Researcher: A tryptophan near the C terminus of our target, a RinA family protein from Bacilli, lies against four light-chain side chains of the starting antibody Fv.

The target is: MADKVDKLLTDYFTGDLQRKISMRVDMLNTVQEIDENTGGGRAQYKYSNAVENKMITEESDAELVALRHNKKVIDTWTSGMDKVRYQVMKEMYCRHKTWDKIALDNGVSRTTMAEWRKELKFSIEGWGLLITY

The starting Fv is: VH: QLQLQESGPGLVKPSETLTLTCTVSGGSISESGYAWVWIRQPPGKGLEWIGHIFTTGLTDYNPSLKSRVTVSVDTSKNQFSLKLNSVAATDTALYYCARSNWRGNRGAFDIWGQGTLVTVSS VL: QSALTQPASVSGSPGQSITISCTGTSSDGVIFKFVSWYQQHPGKAPELMIYKVSERPSGVSDRFSGSKSGNTASLTISGLQAEDEADYYCSSYTRDFTWVFGGGTKLTVL

The predicted pose of the binder on its target:
Amino acid sequence: MADKVDKLLTDYFTGDLQRKISMRVDMLNTVQEIDENTGGGRAQYKYSNAVENKMITEESDAELVALRHNKKVIDTWTSGMDKVRYQVMKEMYCRHKTWDKIALDNGVSRTTMAEWRKELKFSIEGWGLLITY
Amino acid sequence: QLQLQESGPGLVKPSETLTLTCTVSGGSISESGYAWVWIRQPPGKGLEWIGHIFTTGLTDYNPSLKSRVTVSVDTSKNQFSLKLNSVAATDTALYYCARSNWRGNRGAFDIWGQGTLVTVSS
Amino acid sequence: QSALTQPASVSGSPGQSITISCTGTSSDGVIFKFVSWYQQHPGKAPELMIYKVSERPSGVSDRFSGSKSGNTASLTISGLQAEDEADYYCSSYTRDFTWVFGGGTKLTVL
């Protein structure tokens, strides 16, 4: 059954998680720029605070914090994988191949693939570090 | 049988940079599933984790040291290194390298070097 | 200040069982399913005794066992022997992707 952890892993391996992070950063910068312009402040005063305000805005944004945290959880666990296991997980979640094709291409059984997927999901979920759902 | 050995200067002057190297023998530092770790122990005191680097290049550092520390890998020499900038007397310690096993040990430090004493003194 | 608190010392007589505690708080972000235990004899490097809370590496005596409950991990040494006299450290991983060690416990065998 696909669940929230499977969706997160799909987003991770397809590159969508990084795209969501980049899009959120861009949106926060746009909102910050609009606020500075509508405030009518002096340009020099606004410029001197812009870098600090960007850092505070990103660190205060609950969605961006959660996205970055969740990406780092997966980065950490995948950094501990051998190359074959990583490739199998990537192919499973990118969904360009059937499980039978993935198994054949990588020299593993479907049972092994299922066990590896279950282990990854339990490790990430059992981390207790996903800040938001 | 994989072994780790620390090397570097035993004495460093305050404000200088400490560089230590750990040589991996009996195995490849490029083998996936591991992180390579620096841990220190001030004389008569407990263990302090400094940081680690995975084969993928992912690094994490102790927040109290993060601004001064870099861990890096040289796969051609089968070595990894610690660089600690702007040392002070409080950096005097026995420095260990270790292997963090993520292949089934949840990152536990399953292999340690013998340690090398570094004294920070004028 | 360590995020993991251990007693400074414990003692026992040969043949007895002793337990060393390792306690954190939820605010420190310690993930207790990552707990490992290390034995350090004087002048020697630490040695891994327990990982994943309760697993023993090959070559470690079954007299050493680990458990956890709530925010506390425990190392139990049964059939205490003179060679068990050493310093013991717990370690675990945090939500901030860092490792922490407990302050260490000196075990004395009387």
């Amino acid at each position: 059954m696909a669940d929230k952890v499977d969706k997160l892993l799909t987003d991770y391996f397809t590159g969508d998680l990084q795209r969501k992070i980049s899009m959120r950063v861009d949106m926060l910068n746009t909102v910050q720029e609009i606020d500075e312009n509508t405030g009518g402040g002096r340009a020099q005063y606004k410029y001197s605070n812009a870098v600090e305000n960007k850092m505070i805005t990103e660190e205060s944004d609950a969605e961006l914090v959660a996205l970055r945290h969740n990406k780092k959880v997966i980065d950490t666990w995948t950094s501990g994988m051998d190359k074959v296991r990583y490739q199998v997980m990537k192919e499973m979640y990118c969904r360009h191949k059937t499980w039978d094709k993935i198994a054949l291409d990588n020299g593993v059984s479907r049972t092994t693939m299922a066990e590896w997927r279950k282990e990854l999901k339990f490790s990430i979920e059992g981390w207790g570090l996903l800040i938001t759902y | 049988q994989l072994q780790l050995q620390e090397s570097g200067p035993g004495l460093v002057k305050p404000s200088e940079t400490l560089t230590l190297t750990c040589t991996v023998s009996g195995g490849s530092i490029s083998e996936s599933g591991y992180a390579w770790v620096w841990i220190r122990q001030p004389p008569g005191k407990g263990l302090e984790w400094i940081g680690h680097i995975f084969t993928t290049g992912l690094t994490d550092y102790n927040p109290s040291l993060k601004s001064r520390v870099t861990v890096s890998v040289d796969t051609s020499k089968n070595q990894f290194s610690l660089k600690l900038n702007s040392v002070a007397a409080t950096d005097t310690a026995l420095y260990y390298c270790a292997r963090s096993n993520w292949r089934g040990n949840r990152g536990a430090f399953d292999i340690w070097g013998q340690g090398t004493l570094v004294t920070v003194s004028s | 200040q360590s995020a993991l608190t251990q007693p400074a010392s414990v003692s026992g007589s040969p043949g007895q069982s002793i337990t060393i505690s390792c306690t954190g708080t939820s605010s420190d972000g310690v993930i207790f399913k990552f707990v490992s235990w290390y034995q350090q004899h004087p002048g020697k490097a630490p040695e891994l005794m327990i990982y994943k809370v309760s697993e023993r590496p090959s070559g470690v005596s079954d007299r050493f066992s680990g458990s956890k409950s709530g925010n506390t991990a425990s190392l139990t040494i049964s059939g205490l022997q003179a060679e068990d006299e050493a310093d013991y450290y717990c370690s675990s991983y945090t939500r901030d992707f860092t490792w922490v060690f407990g302050g260490g416990t000196k075990l004395t065998v009387l």

Modeller: Every structure and outcome here is a computed prediction, with nothing measured at the bench. H: and L: mark the binder's heavy and light chains, each numbered sequentially, and target residues have no prefix. Each mutant is compared with its parent, the best design so far.

Researcher: Take L:R95L/L:F97D in CDR-L3. L:R95 hydrogen-bonds to the G128 backbone and touches L129, while L:F97 rests against H69, K72, V73 and W127.

Modeller: The modelled interface deteriorates sharply, with no reliable placement of the Fv. Aspartate probably suits the phenylalanine's partly nonpolar niche poorly, and leucine cannot supply arginine's hydrogen bond.

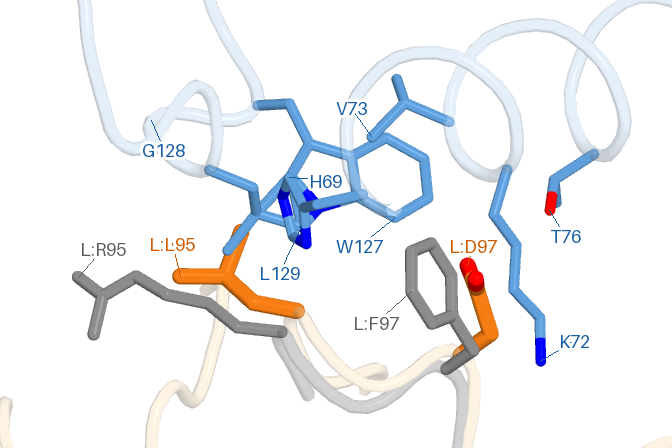
L:R95L/L:F97D on the parent's pose near H69, K72, W127 and L129, with old side chains gray, new ones orange and target residues blue. These views use one predicted model apiece and draw its polar contacts as dashes; the text follows the consensus of the predictions, so the two can differ.

Researcher: What about H:G33Y/H:W102F? H:G33 in CDR-H1 grazes S79, G80 and M81, and H:W102 in CDR-H3 contacts T76 and G80.

Modeller: Predicted affinity is essentially unchanged, so the parent stays. In a shifted pose, H:Y33 touches M81 and hydrogen-bonds to G80 and R85, while H:F102 meets T76, W77 and W127. Lost light-chain contacts with those tryptophans may offset the gains.

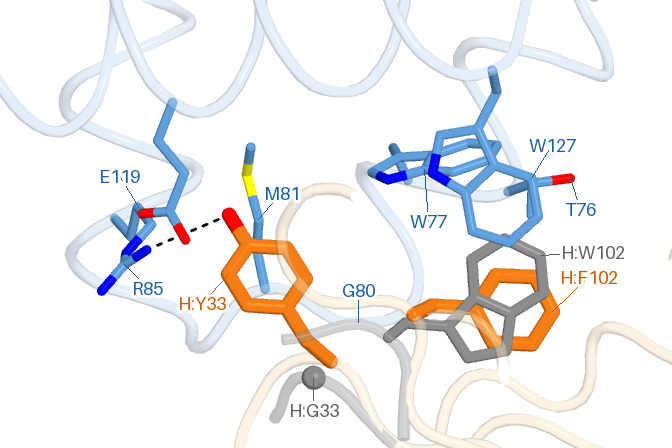
H:G33Y/H:W102F near W77, G80, R85 and W127, with the parent laid onto the new pose.

Researcher: And H:G33R/H:F54Y? That changes the same glycine, plus a CDR-H2 ring lying on T76 and S79.

Modeller: Predicted affinity decreases greatly, and the pose becomes uncertain. Arginine might be repelled by R85, or the added hydroxyl might not fit.

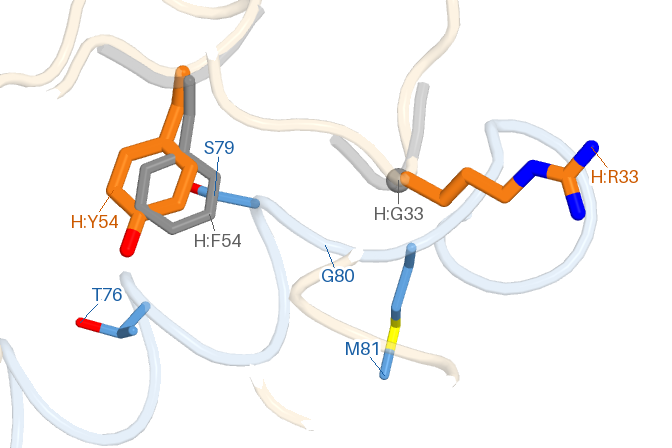
H:G33R/H:F54Y on the parent's pose beside T76, S79, G80 and M81.

Researcher: H:S32I/H:F54L replaces that ring and a CDR-H1 serine that brushes M81, D82 and K83. What happens?

Modeller: The modelled interface deteriorates severely, leaving no dependable pose. Leucine may miss the ring's flat contact, and isoleucine puts a nonpolar group near charged residues.

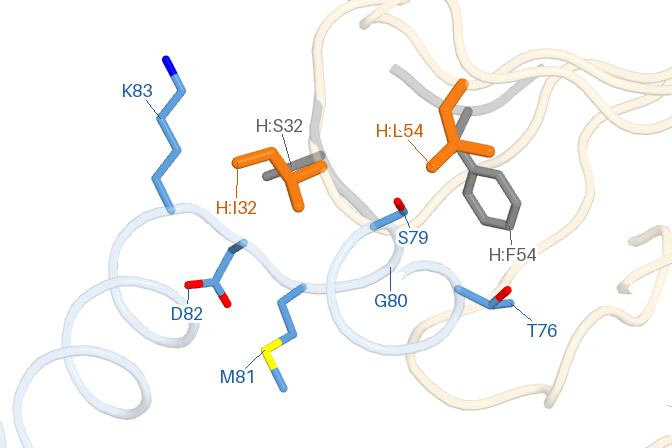
H:S32I/H:F54L on the parent's pose near T76, S79, D82 and K83.

Researcher: How does L:F34H/L:F97Y fare? L:F34 in CDR-L1 touches W77 and W127, and L:F97 covers H69, K72, V73 and W127.

Modeller: There is a large decrease in predicted affinity, with no trustworthy pose. Both mutations keep a ring but add polarity, which this patch may tolerate poorly.

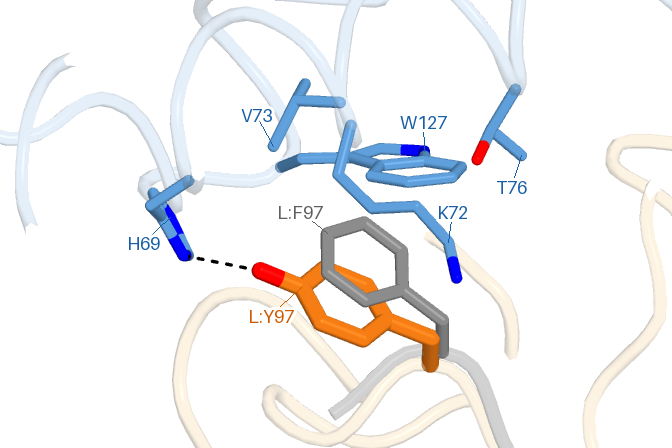
L:F97Y with H69, K72, V73, T76 and W127.

Researcher: Consider H:G33T/H:F54A, at the glycine beside G80 and the ring on T76 and S79.

Modeller: Predicted affinity decreases steeply, and the placement is unresolved. Alanine removes most of the packing surface, a plausible cause, though threonine may contribute.

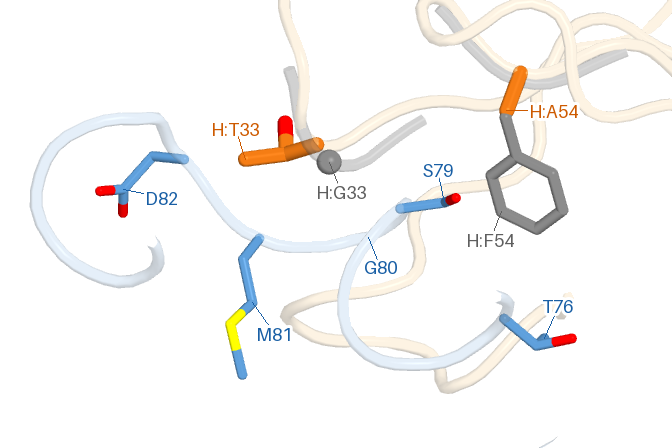
H:G33T/H:F54A on the parent's pose near T76, S79, G80 and M81.

Researcher: What of H:S32D/H:F54I, changing the serine near D82 and that same ring?

Modeller: The modelled interface deteriorates greatly, again without a reliable pose. Aspartate may repel D82, and branched isoleucine may be a poor substitute for a flat ring.

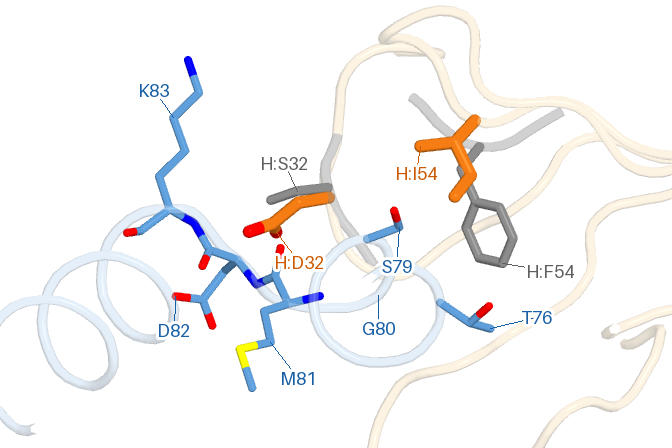
H:S32D/H:F54I on the parent's pose near T76, S79, D82 and K83.

Researcher: H:G33Y/L:I31L changes the glycine beside G80 and a CDR-L1 isoleucine touching W127. How does it compare?

Modeller: The modelled interface improves, and this becomes the parent. The pose shifts, with H:Y33 bonding backbone to backbone with G80, and both touching and hydrogen-bonding to R85. L:L31 spans W127 and L129, and H:W102 reaches W127, although L:F34 leaves W77 and L:F97 leaves W127. Tyrosine plausibly fills space that glycine leaves empty, but either mutation could drive the gain.

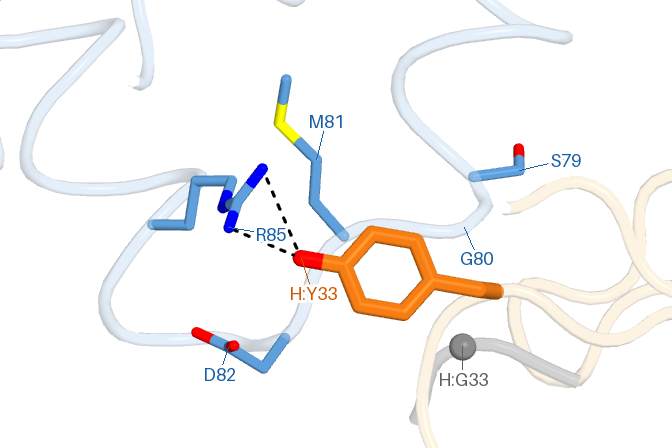
H:G33Y with S79, G80, M81, D82 and R85.

Researcher: Next is H:T55I/H:T56N in CDR-H2. H:T55 has no consistent target contact, while H:T56 touches and hydrogen-bonds to S79.

Modeller: Predicted affinity increases, and both mutations carry forward. H:I55 lies against G80 and M81, and H:N56 keeps the S79 interactions while adding a bond between backbones. Elsewhere, H:S32 bonds to D82, H:N105 meets F122, and H:L58 trades T76 for D75. Nonpolar cover for M81 alongside backbone pairing probably suits this helix end.

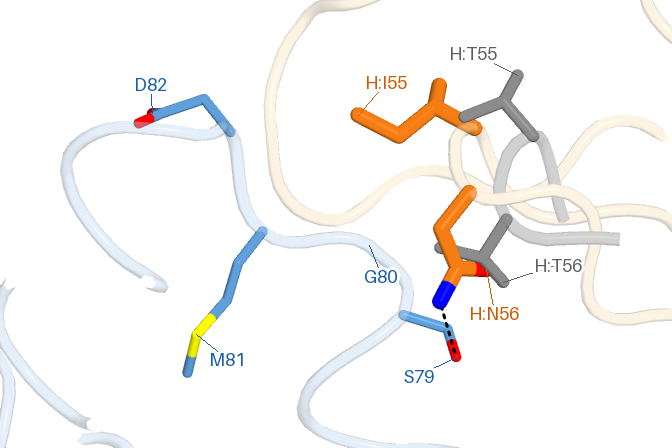
H:T55I/H:T56N with S79, G80, M81 and D82.

Researcher: And H:N105F/L:Y93W? H:N105 in CDR-H3 touches F122 and hydrogen-bonds to W127, while L:Y93 in CDR-L3 contacts W127 and L129.

Modeller: Predicted affinity decreases drastically, and no pose is convincing. Two larger side chains may crowd W127, and phenylalanine lacks asparagine's hydrogen-bonding amide.

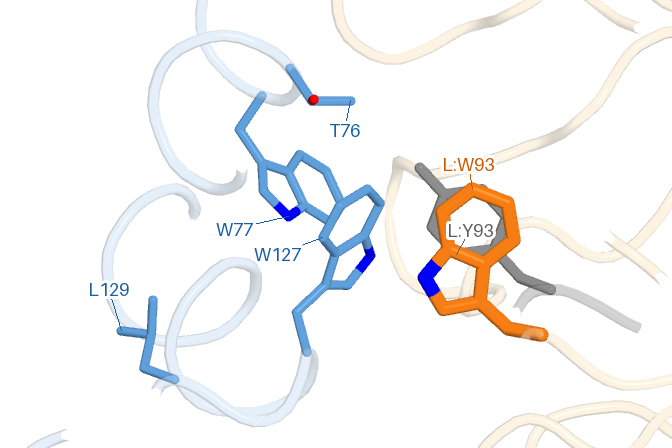
L:Y93W with T76, W77, W127 and L129.

Researcher: How about H:Y33L/L:R95F? H:Y33 now touches M81 and E119 besides bonding to G80, and L:R95 rests on L129.

Modeller: The modelled interface deteriorates, so the parent stays. H:L33 keeps the backbone bond and touches W77 and R85, while L:F95 reaches H69, L129 and I131. However, H:R103 loses its salt bridge to E119. That loss, with the tyrosine's packing, may outweigh the new contacts.

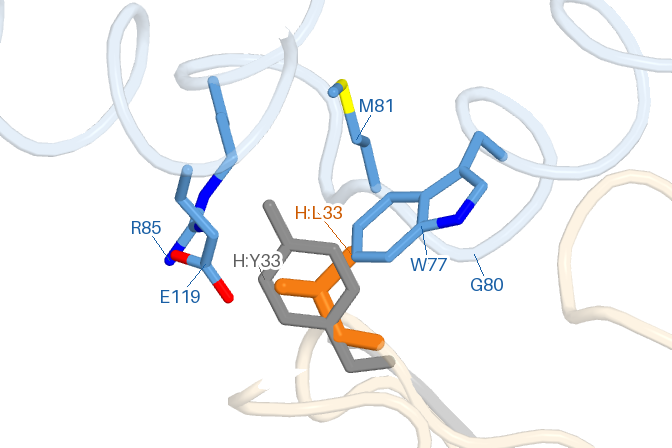
H:Y33L with W77, G80, M81, R85 and E119.

Researcher: Take H:W102F/L:E55K. H:W102 lies against T76, W77 and W127, whereas L:E55 in CDR-L2 makes no lasting target contact.

Modeller: Here predicted affinity increases, giving a new parent. H:F102 keeps that packing and adds backbone hydrogen bonds to both tryptophans, and H:Y33 gains W77. The smaller ring may let the loop settle closer. L:K55 also lacks a lasting contact, but a longer-range charge effect is possible. Since the earlier mutant containing H:W102F shows no net gain, context may matter.

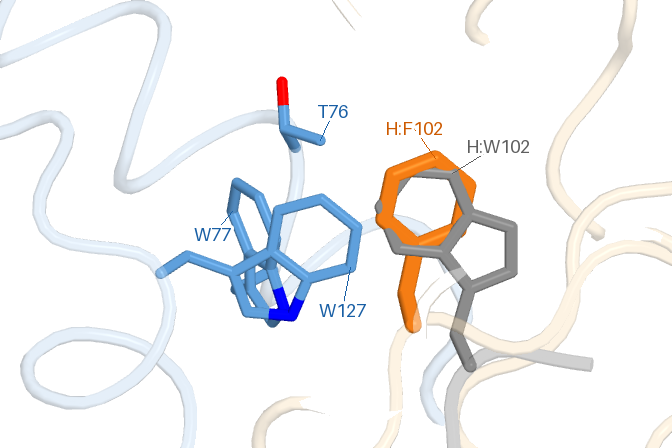
H:W102F with T76, W77 and W127.

Researcher: What does H:F102I/L:L31F do? It replaces that ring on T76, W77 and W127, and a leucine now touching only L129.

Modeller: The modelled interface deteriorates, and neither mutation is kept. H:I102 retains the packing and backbone bonds with both tryptophans but loses T76, while L:F31 still touches L129. Isoleucine may underfill the site, though the bulkier L:F31 could also cost something.

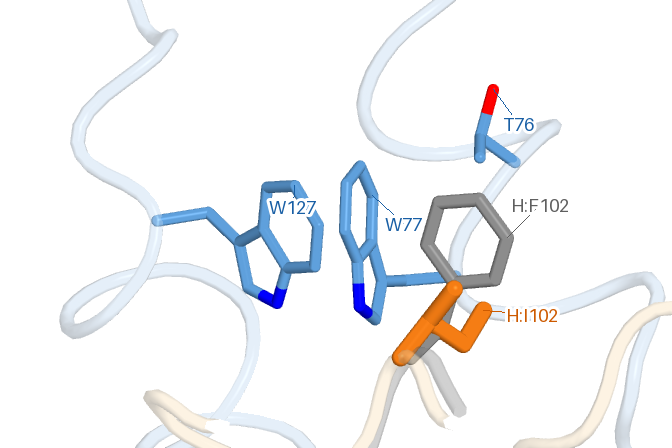
H:F102I with T76, W77 and W127.

Researcher: And H:L58Y/L:F97P? H:L58 in CDR-H2 contacts D75 and S79, and L:F97 covers H69, K72 and V73.

Modeller: Predicted affinity decreases sharply. H:Y58 adds T76, but L:P97 touches only K72 and T76, giving up H69 and V73. H:S32 and H:Y33 lose packing on R85 and W77 respectively, and H:I55 loses a backbone bond to S79. Proline removes the aromatic face and may reshape its loop, while tyrosine may disturb CDR-H2.

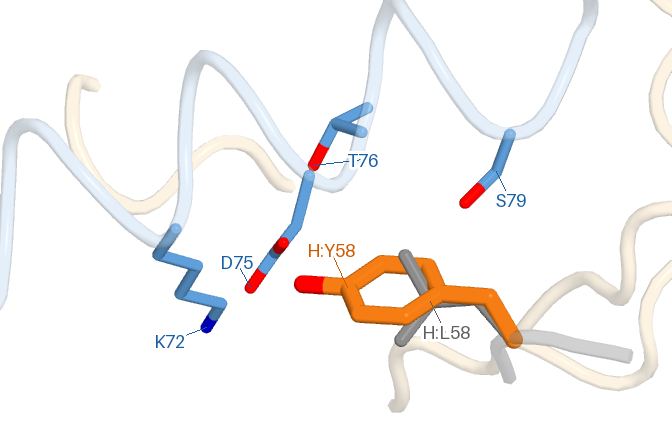
H:L58Y with K72, D75, T76 and S79.

Researcher: Which design is best overall?

Modeller: The one carrying H:G33Y/H:T55I/H:T56N/H:W102F/L:I31L/L:E55K. Its interface is confidently modelled, and its predicted affinity is far above the start's.

Its sequence is: VH: QLQLQESGPGLVKPSETLTLTCTVSGGSISESYYAWVWIRQPPGKGLEWIGHIFINGLTDYNPSLKSRVTVSVDTSKNQFSLKLNSVAATDTALYYCARSNFRGNRGAFDIWGQGTLVTVSS VL: QSALTQPASVSGSPGQSITISCTGTSSDGVLFKFVSWYQQHPGKAPELMIYKVSKRPSGVSDRFSGSKSGNTASLTISGLQAEDEADYYCSSYTRDFTWVFGGGTKLTVL

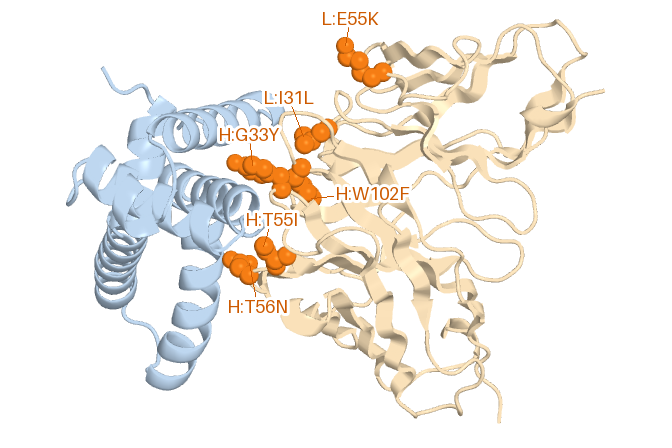
The final complex, with the target pale blue, the binder pale orange and side chains that differ from the start as orange spheres.

Researcher: So what does this target want from a binder?

Modeller: The mutations come in pairs, so single-position preferences are inferences. Around W77, W127 and L129, the predictions favor fitted aromatic and nonpolar side chains: H:F102, L:F34, L:Y93, L:W99 and L:L31. They also favor phenylalanine at L:97 against H69, K72 and V73, and at H:54 against T76 and S79. Every mutant replacing either ring fares far worse.

From S79 to D82, they favor packing combined with hydrogen bonds to the target's backbone, supplied by small polar H:S32, aromatic H:Y33, nonpolar H:I55 and polar H:N56. Salt bridges from H:D60 to K72 and H:R103 to E119 flank the site. The predictions argue against adding polarity to the phenylalanines, swapping the rings at H:33 or H:102 for aliphatic side chains, or adding bulk around W127.